# Fitting a nanobody to ribosomal protein bL25

A binder approaching exposed β-strands faces a chemical problem: it must cover greasy side chains while compensating nearby polar groups for the water they lose. The site here, on large ribosomal subunit protein bL25 from Buchnera aphidicola, mixes aromatic, aliphatic and charged residues.

The target sequence: MLTLHAEIRKKTGKSSSRRLRKIYNKFPGIIYGTEKPSLHITIDHNEVINLQLNSTIYKKDLNIKLNNKKYLVKIKSIQRHPYKLKILHIDFLYSKN

The starting binder, a 115-residue nanobody: QVQLQESGGGLVQAGGSLRLSCAASGSSVSLATMTWYRQAPGKQREWVATMFRNGSPGYASSVEGRFTLSRDNAKNTVYLQMNSLKPEDTAVYYCNLNDFWDEYWGQGTQVTVSS

In silico complex, binder last:
């Protein structure tokens, strides 16, 4: 099972998102359906490079490792750059809601 | 800029139905992920249901089968149809919009389910 390593994202917004992608080669994501409101995370783009090559990823469960906890999720939507092979944002749904 | 206005809350007896509306301005609901949360007094805000950008819904297990999301792009509005209401559904219901950049919240609408 694929595991993505992520970090809690404390700062959101347009300039924060642009800084993540431009300076840190990371992108924001959100996990929905946990016991907390919208769980905002940051993912290194290198962790998901193979997701763009695997058309079945939307049907598979995957783990997001966030600190010492794993969230079993599905990818619900991926927002991609229109011209570049870069991810802008991913929405995840927690599988054990 | 982006504003969310919830409506449709009220007092209803157990077993009854309500339809909540979340009307958006300044952003399109068809390009955003739209979520309903609820918060009962003294409890943490909890996830209820999400309409993902592709139109696919997701529901909390406590409401699945009873609550249904829908979206009217022409009115730029998301609806939560709540059937078979229970006293435990009593809460303030909040609409949430998430675009690529920012997260926005409405002010909430009260739902009270009496036994």
């Amino acid at each position: 099972m694929l595991t993505l390593h992520a970090e809690i994202r404390k700062k959101t917004g347009k300039s924060s998102s642009r800084r993540l992608r431009k300076i840190y080669n990371k992108f924001p994501g959100i996990i929905y359906g946990t016991e907390k409101p919208s769980l905002h995370i940051t993912i290194d783009h290198n962790e998901v490079i193979n997701l763009q090559l695997n058309s079945t990823i939307y049907k598979k469960d995957l783990n997001i490792k966030l600190n010492n906890k794993k969230y079993l999720v599905k990818i619900k939507s991926i927002q991609r750059h229109p011209y570049k092979l870069k991810i802008l944002h991913i929405d995840f749904l927690y599988s054990k809601n | 800029q982006v504003q969310l206005q919830e409506s449709g809350g009220g007092l209803v007896q157990a077993g009854g139905s309500l339809r909540l509306s979340c009307a958006a301005s300044g952003s399109s609901v068809s390009l955003a992920t739209m979520t309903w949360y609820r918060q009962a007094p003294g409890k943490q805000r909890e996830w209820v249901a999400t309409m993902f950008r592709n139109g696919s819904p997701g529901y909390a297990s406590s409401v699945e089968g009873r609550f249904t999301l829908s979206r009217d792009n022409a009115k730029n509005t998301v609806y939560l149809q709540m059937n078979s209401l229970k006293p435990e559904d009593t809460a303030v219901y909040y609409c949430n919009l998430n675009d690529f950049w920012d997260e926005y919240w409405g002010q909430g609408t009260q739902v009270t389910v009496s036994s």

All structures and binding effects here come solely from computation, with nothing measured. Numbering runs sequentially along each chain, without an antibody scheme. Replacements are always in the binder, and target residues are labelled as such. Each variant is built from and compared with the reference, the best design so far, which is initially the starting nanobody.

## The binding loops and the target's strands

Problem: In CDR2, F52 rests against target Y32, K76, D91 and L93, while S56 hydrogen-bonds to target K76. Does the F52→G/S56→T variant still hold onto the target as well as before?

Solution: No, it is predicted to hold on far less well, and no reliable complex emerges. Glycine probably leaves a hollow where the ring sat, though the two replacements cannot be judged separately.

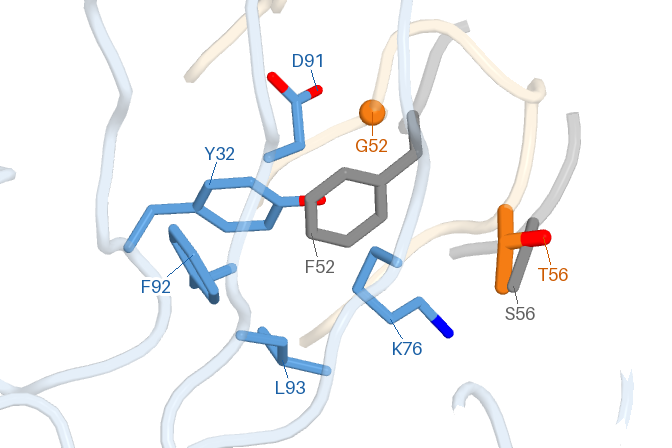
F52→G/S56→T near target Y32, K76, D91 and L93, with old side chains in gray, new ones in orange and target residues in blue. The close-ups each come from a single predicted structure, whose polar contacts are dashed; the text goes by what most predictions agree on, which may be fewer bonds.

Problem: R53 lies against target Q79 and forms a salt bridge with target D91. Is binding better after R53→S, or not?

Solution: Not better; predicted binding is about unchanged, so the reference stays. Serine hydrogen-bonds to target S77, which may offset the lost salt bridge. Exposed ion pairs often contribute little because water competes for both partners.

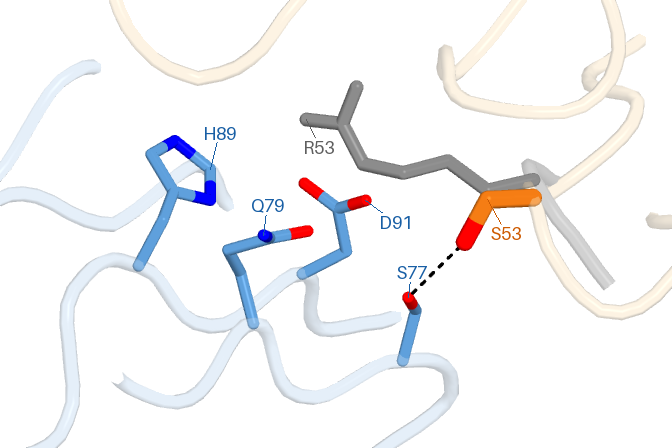
R53→S with target S77, Q79, H89 and D91.

Problem: In CDR3, F100 leans on target Q79. How does F100→G alter the interaction between binder and target?

Solution: The predicted interaction is enhanced, and this variant becomes the reference. The G100 backbone hydrogen-bonds to target R21. Binder W101 and D102 gain hydrogen bonds to target S17 and K14, although some bonds elsewhere disappear. Removing the ring plausibly lets the loop settle more comfortably.

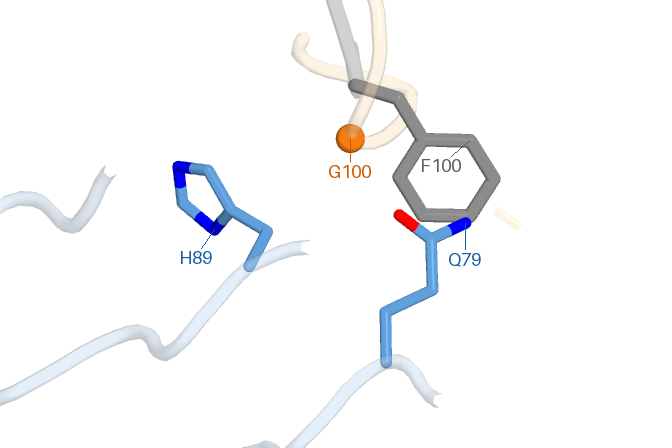
F100→G with target Q79 and H89.

Problem: T50, in CDR2, sits against target Y32. Is T50→K likely to make the binder stickier?

Solution: No, likely far less sticky, with no dependable placement on the target. Lysine is probably too long for this spot, and burying its charge would add a further cost.

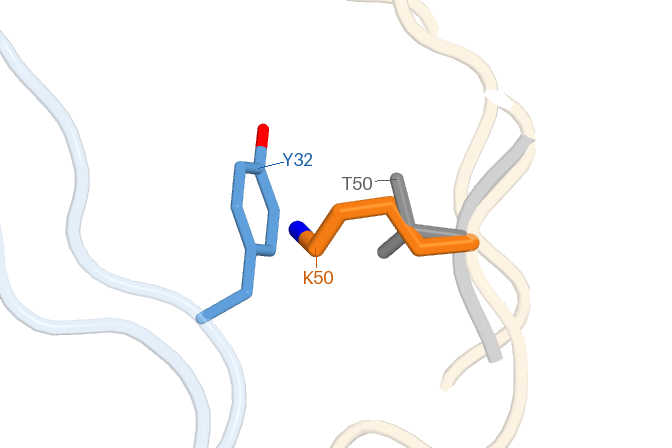
T50→K overlaid on the reference pose, with target Y32.

## Where CDR2 and CDR3 meet target Y32, Q79 and D91

Problem: R53 now hydrogen-bonds to target S77 as well as touching Q79 and pairing with D91. The G100 backbone bonds to target R21. Does R53→Y/G100→Y hold on as well as the reference?

Solution: No, its predicted hold is weaker. Both tyrosines press on target Q79, and Y100 also meets target H89, but the old polar links from these positions vanish. Two rings may crowd this polar patch, though neither can be blamed individually.

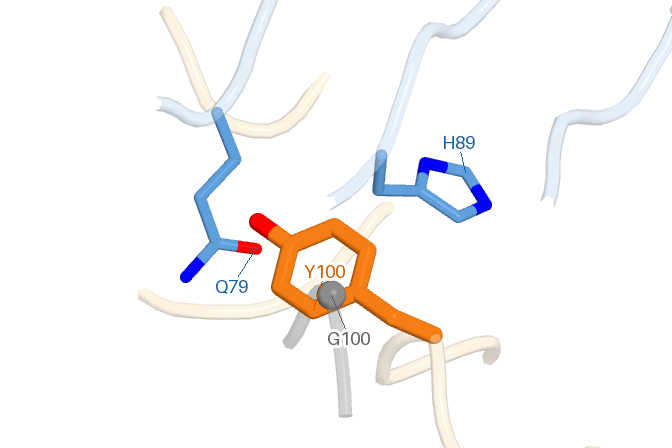
G100→Y with target Q79 and H89.

Problem: F52 contacts target Y32, K76, D91 and L93, and G100 bonds through its backbone to target R21. Is binding better after F52→Y/G100→P, or not?

Solution: Not better. It is predicted to be far worse, with no convincing docked arrangement. Tyrosine adds a hydroxyl that needs room and a partner, while proline stiffens the backbone and removes its amide hydrogen. Either could be responsible.

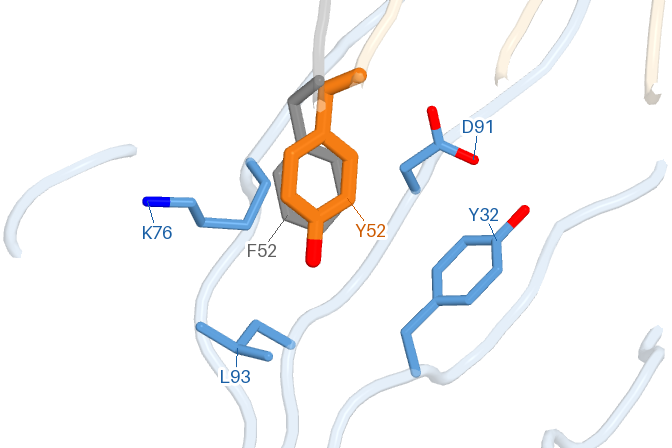
F52→Y with target Y32, K76, D91 and L93.

Problem: F52 covers that same patch of target Y32, K76, D91 and L93. How does F52→E alone alter the interaction?

Solution: The predicted interaction is greatly diminished, and the binder finds no trustworthy pose. Although target K76 offers a positive charge, glutamate would also approach the negative target D91 and give up the ring's broad nonpolar surface, a likely poor trade.

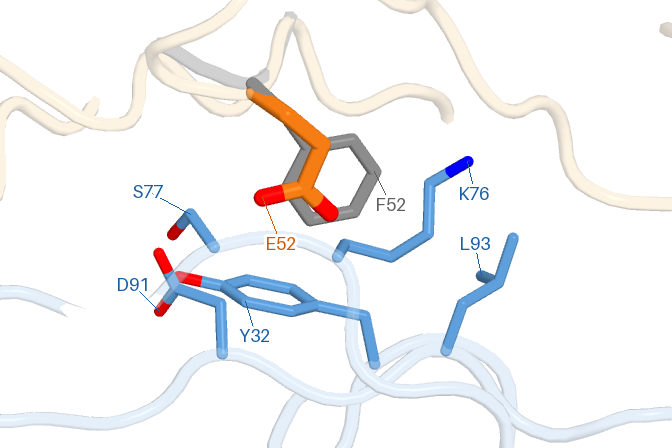
F52→E overlaid on the reference pose, with target Y32, K76, S77, D91 and L93.

Problem: R53 touches target S77, Q79 and D91 in a reference that now carries G100. Is R53→S likely to make this binder stickier?

Solution: Yes, likely stickier, and the variant becomes the reference. Serine only grazes target S77 and Q79, but the backbone of binder N98 gains a hydrogen bond to target Q79, and W101 reaches target H81. Shortening residue 53 may give CDR3 room that it can use only without F100. A replacement that was neutral earlier can thus help in a new setting.

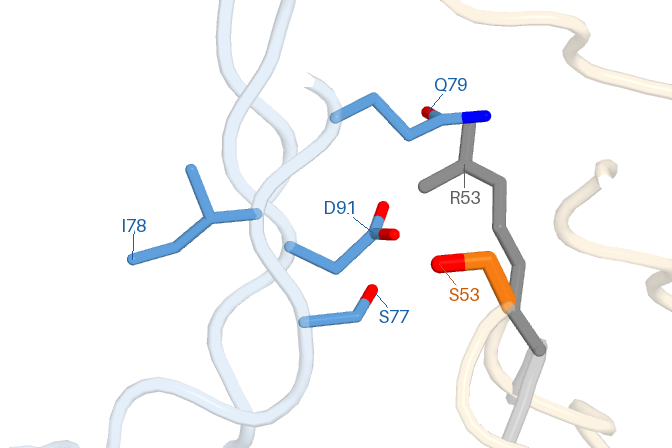
R53→S with target S77, I78, Q79 and D91.

Problem: F52 now lies against target Y32, K76 and D91. Does the F52→M variant hold on as well as before?

Solution: No, the predicted hold is far weaker, and no credible complex forms. Methionine is nonpolar and fairly large, so greasiness alone seems insufficient. The flat, rigid shape of phenylalanine probably matters.

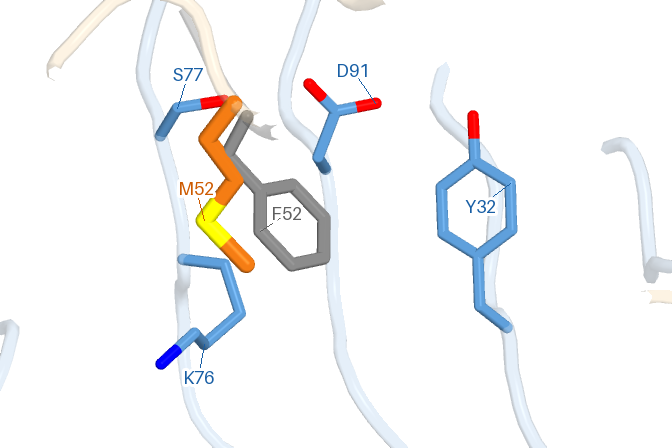
F52→M overlaid on the reference pose, with target Y32, K76, S77 and D91.

## CDR1 and its neighbours along the sheet

Problem: In CDR1, the L31 backbone hydrogen-bonds to target Q79, which D99 of CDR3 only brushes. Is binding better after L31→S/D99→R, or not?

Solution: Better, yes, in the prediction, and both replacements enter the reference. Each new residue makes only glancing contact with target Q79. Elsewhere, binder T33 gains a hydrogen bond to target Q79 and S53 to target S77, while G100 lets go of target R21 and W101 leaves target H81 and L88. The benefit may come from resettled loops, but neither replacement can claim it alone.

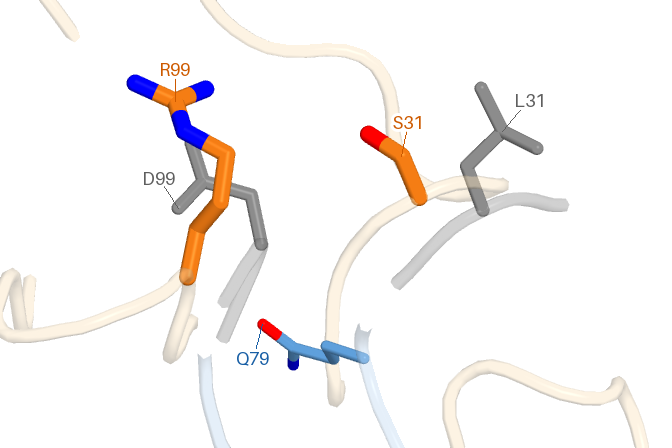
L31→S/D99→R with target Q79.

Problem: T33 hydrogen-bonds to target Q79 and D91. N98 nestles against target I30 and H89, its backbone bonding to target Q79. How does T33→Y/N98→F alter the interaction?

Solution: The predicted interaction is sharply diminished, leaving the binder's position uncertain. Two compact polar residues become bulky rings, which probably overfill the space against the strands. Their separate effects are unknown.

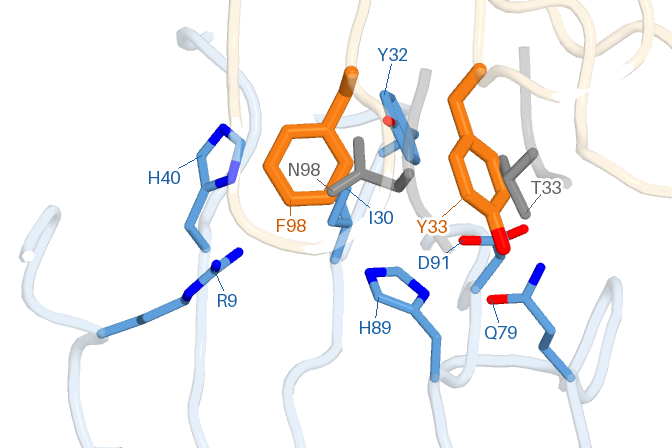
T33→Y/N98→F with target I30, Y32, H40, Q79, H89 and D91.

Problem: S31 skims target Q79, and the G100 backbone now hydrogen-bonds to target Q79 and H89. Is S31→L/G100→A likely to make the binder stickier?

Solution: No, likely about unchanged, so the reference stays. Leucine hardly engages the target, alanine keeps the same backbone bonds, and binder T35 adds a hydrogen bond to target Y32. Position 100 apparently has room for a methyl group.

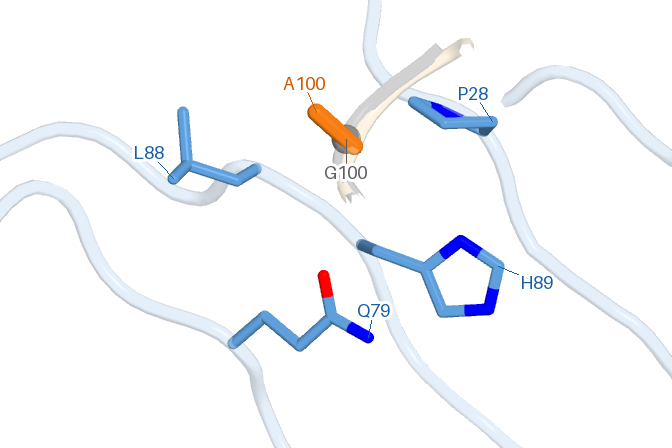
G100→A with target P28, Q79, L88 and H89.

Problem: T33 bonds to target Q79 and D91, whereas D102 has no lasting contact with the target. Does T33→I/D102→Y hold on as well as before?

Solution: No, it is predicted to hold on far less well. Isoleucine rests on target H89 and D91 without threonine's hydrogen bonds, and binder N98 loses its links to target Q79 and H89. Y102 stays unengaged. The missing hydroxyl at 33 is the likelier cause, though an indirect effect of Y102 remains possible.

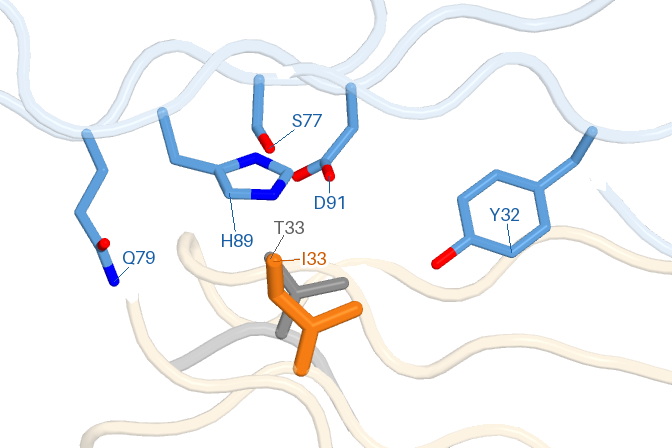
T33→I with target Y32, S77, Q79, H89 and D91.

Problem: T50 abuts the ring of target Y32. Is binding better after T50→L, or not?

Solution: Not better; predicted binding is far worse. Leucine still meets target Y32, and framework W47 gains contacts with target G33 and T34, but framework Y37 loses its grip on target P37 and S38. Together with the lysine result, this suggests that a larger residue at 50 shifts the binder out of place, even when uncharged.

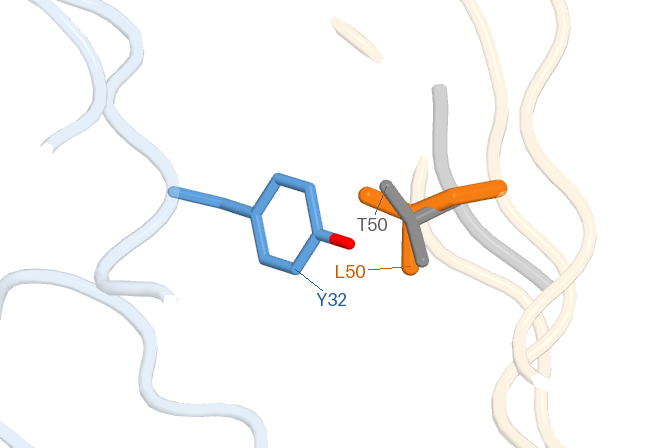
T50→L with target Y32.

Problem: S31 makes only faint contact with target Q79. How does S31→D alter the interaction?

Solution: It leaves the predicted interaction essentially unaltered, and serine is kept. Aspartate is just as marginal to the interface, so its charge probably stays in water.

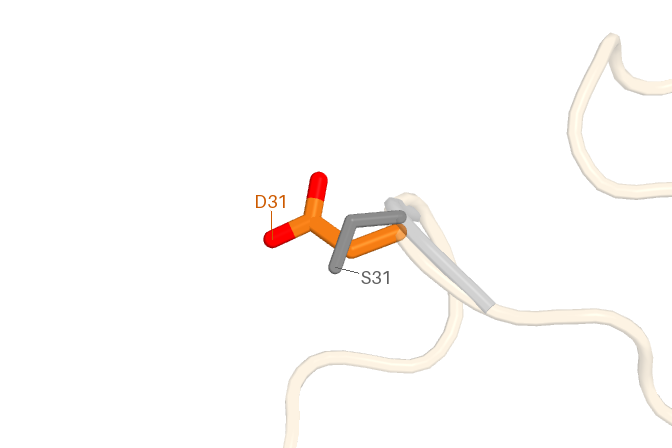
S31→D, with no target residue close enough to be drawn.

## CDR3 and the ring at position 52

Problem: F52 touches target Y32, K76, S77 and D91, while the G100 backbone bonds to target Q79 and H89. Is F52→T/G100→L likely to make the binder stickier?

Solution: No, likely far less sticky, and the complex cannot be modelled with assurance. Losing the ring could suffice, given the single replacements at 52, so this says little about leucine at 100.

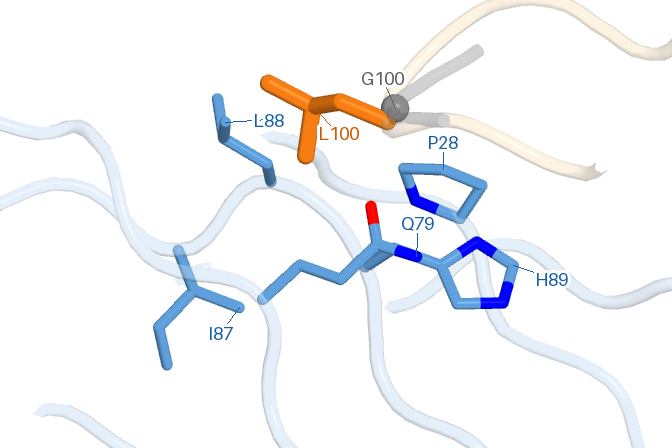
G100→L overlaid on the reference pose, with target P28, Q79, I87, L88 and H89.

Problem: F52 sits on target Y32, K76, S77 and D91. W101 now lies among target R9, I23, K26, F27, P28 and T42. Does F52→K/W101→N hold on as well as before?

Solution: No, its predicted hold is far weaker, with no well-defined binding mode. Both aromatic surfaces give way to polar groups. Asparagine probably cannot fill tryptophan's place, but the accompanying change at 52 obscures how much that matters.

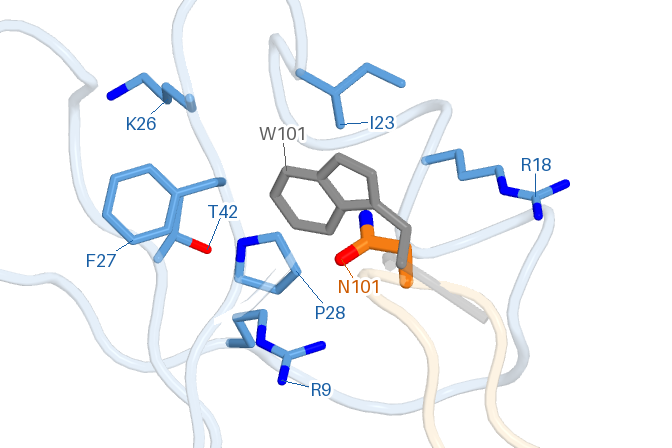
W101→N overlaid on the reference pose, with target R9, I23, K26, F27, P28 and T42.

Problem: R99 is only lightly in touch with target Q79. Is binding better after R99→H, or not?

Solution: Not better; it is predicted to be about the same, and arginine stays. Histidine merely brushes target Q79 and L88, which suggests that arginine's charge is not essential here.

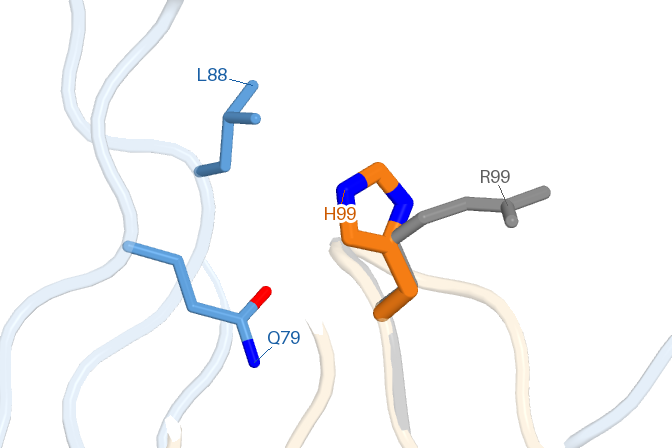
R99→H with target Q79 and L88.

## The assembled interface

The best design carries L31→S/R53→S/D99→R/F100→G. It is predicted to bind far better than the starting nanobody, with a confidently modelled interface.

Its sequence: QVQLQESGGGLVQAGGSLRLSCAASGSSVSSATMTWYRQAPGKQREWVATMFSNGSPGYASSVEGRFTLSRDNAKNTVYLQMNSLKPEDTAVYYCNLNRGWDEYWGQGTQVTVSS

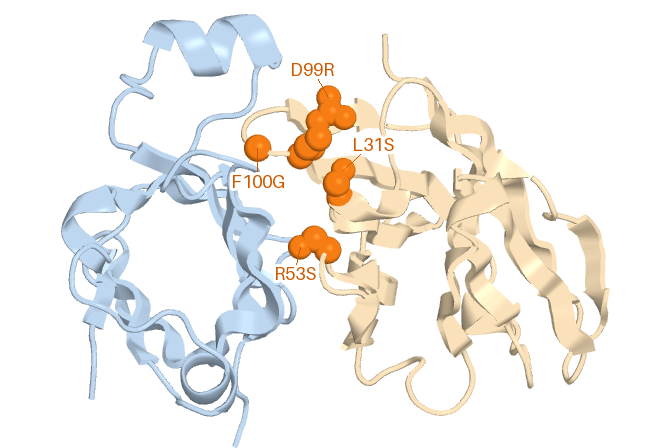
The final complex, with the target in pale blue, the binder in pale orange and side chains that differ from the start as orange spheres.

The predictions favor phenylalanine at binder position 52, against target Y32, K76 and D91, and a compact threonine at 50 beside target Y32. They also favor keeping T33, whose hydroxyl suits target Q79 and D91, although it was only ever replaced alongside another residue.

Near target S77, Q79 and H89, they favor small residues that leave room for hydrogen bonds: serine at 53 together with glycine, or apparently alanine, at 100. Binder N98 and W101 make broad modelled contacts, and framework Y37 and W47 cover the region around target P37, though their individual contributions are untested. Positions 31 and 99 appear tolerant.

The changes to avoid, by these predictions, are replacing F52, enlarging residue 50, giving up the hydroxyl at 33, and crowding the polar patch around target Q79 with aromatic rings.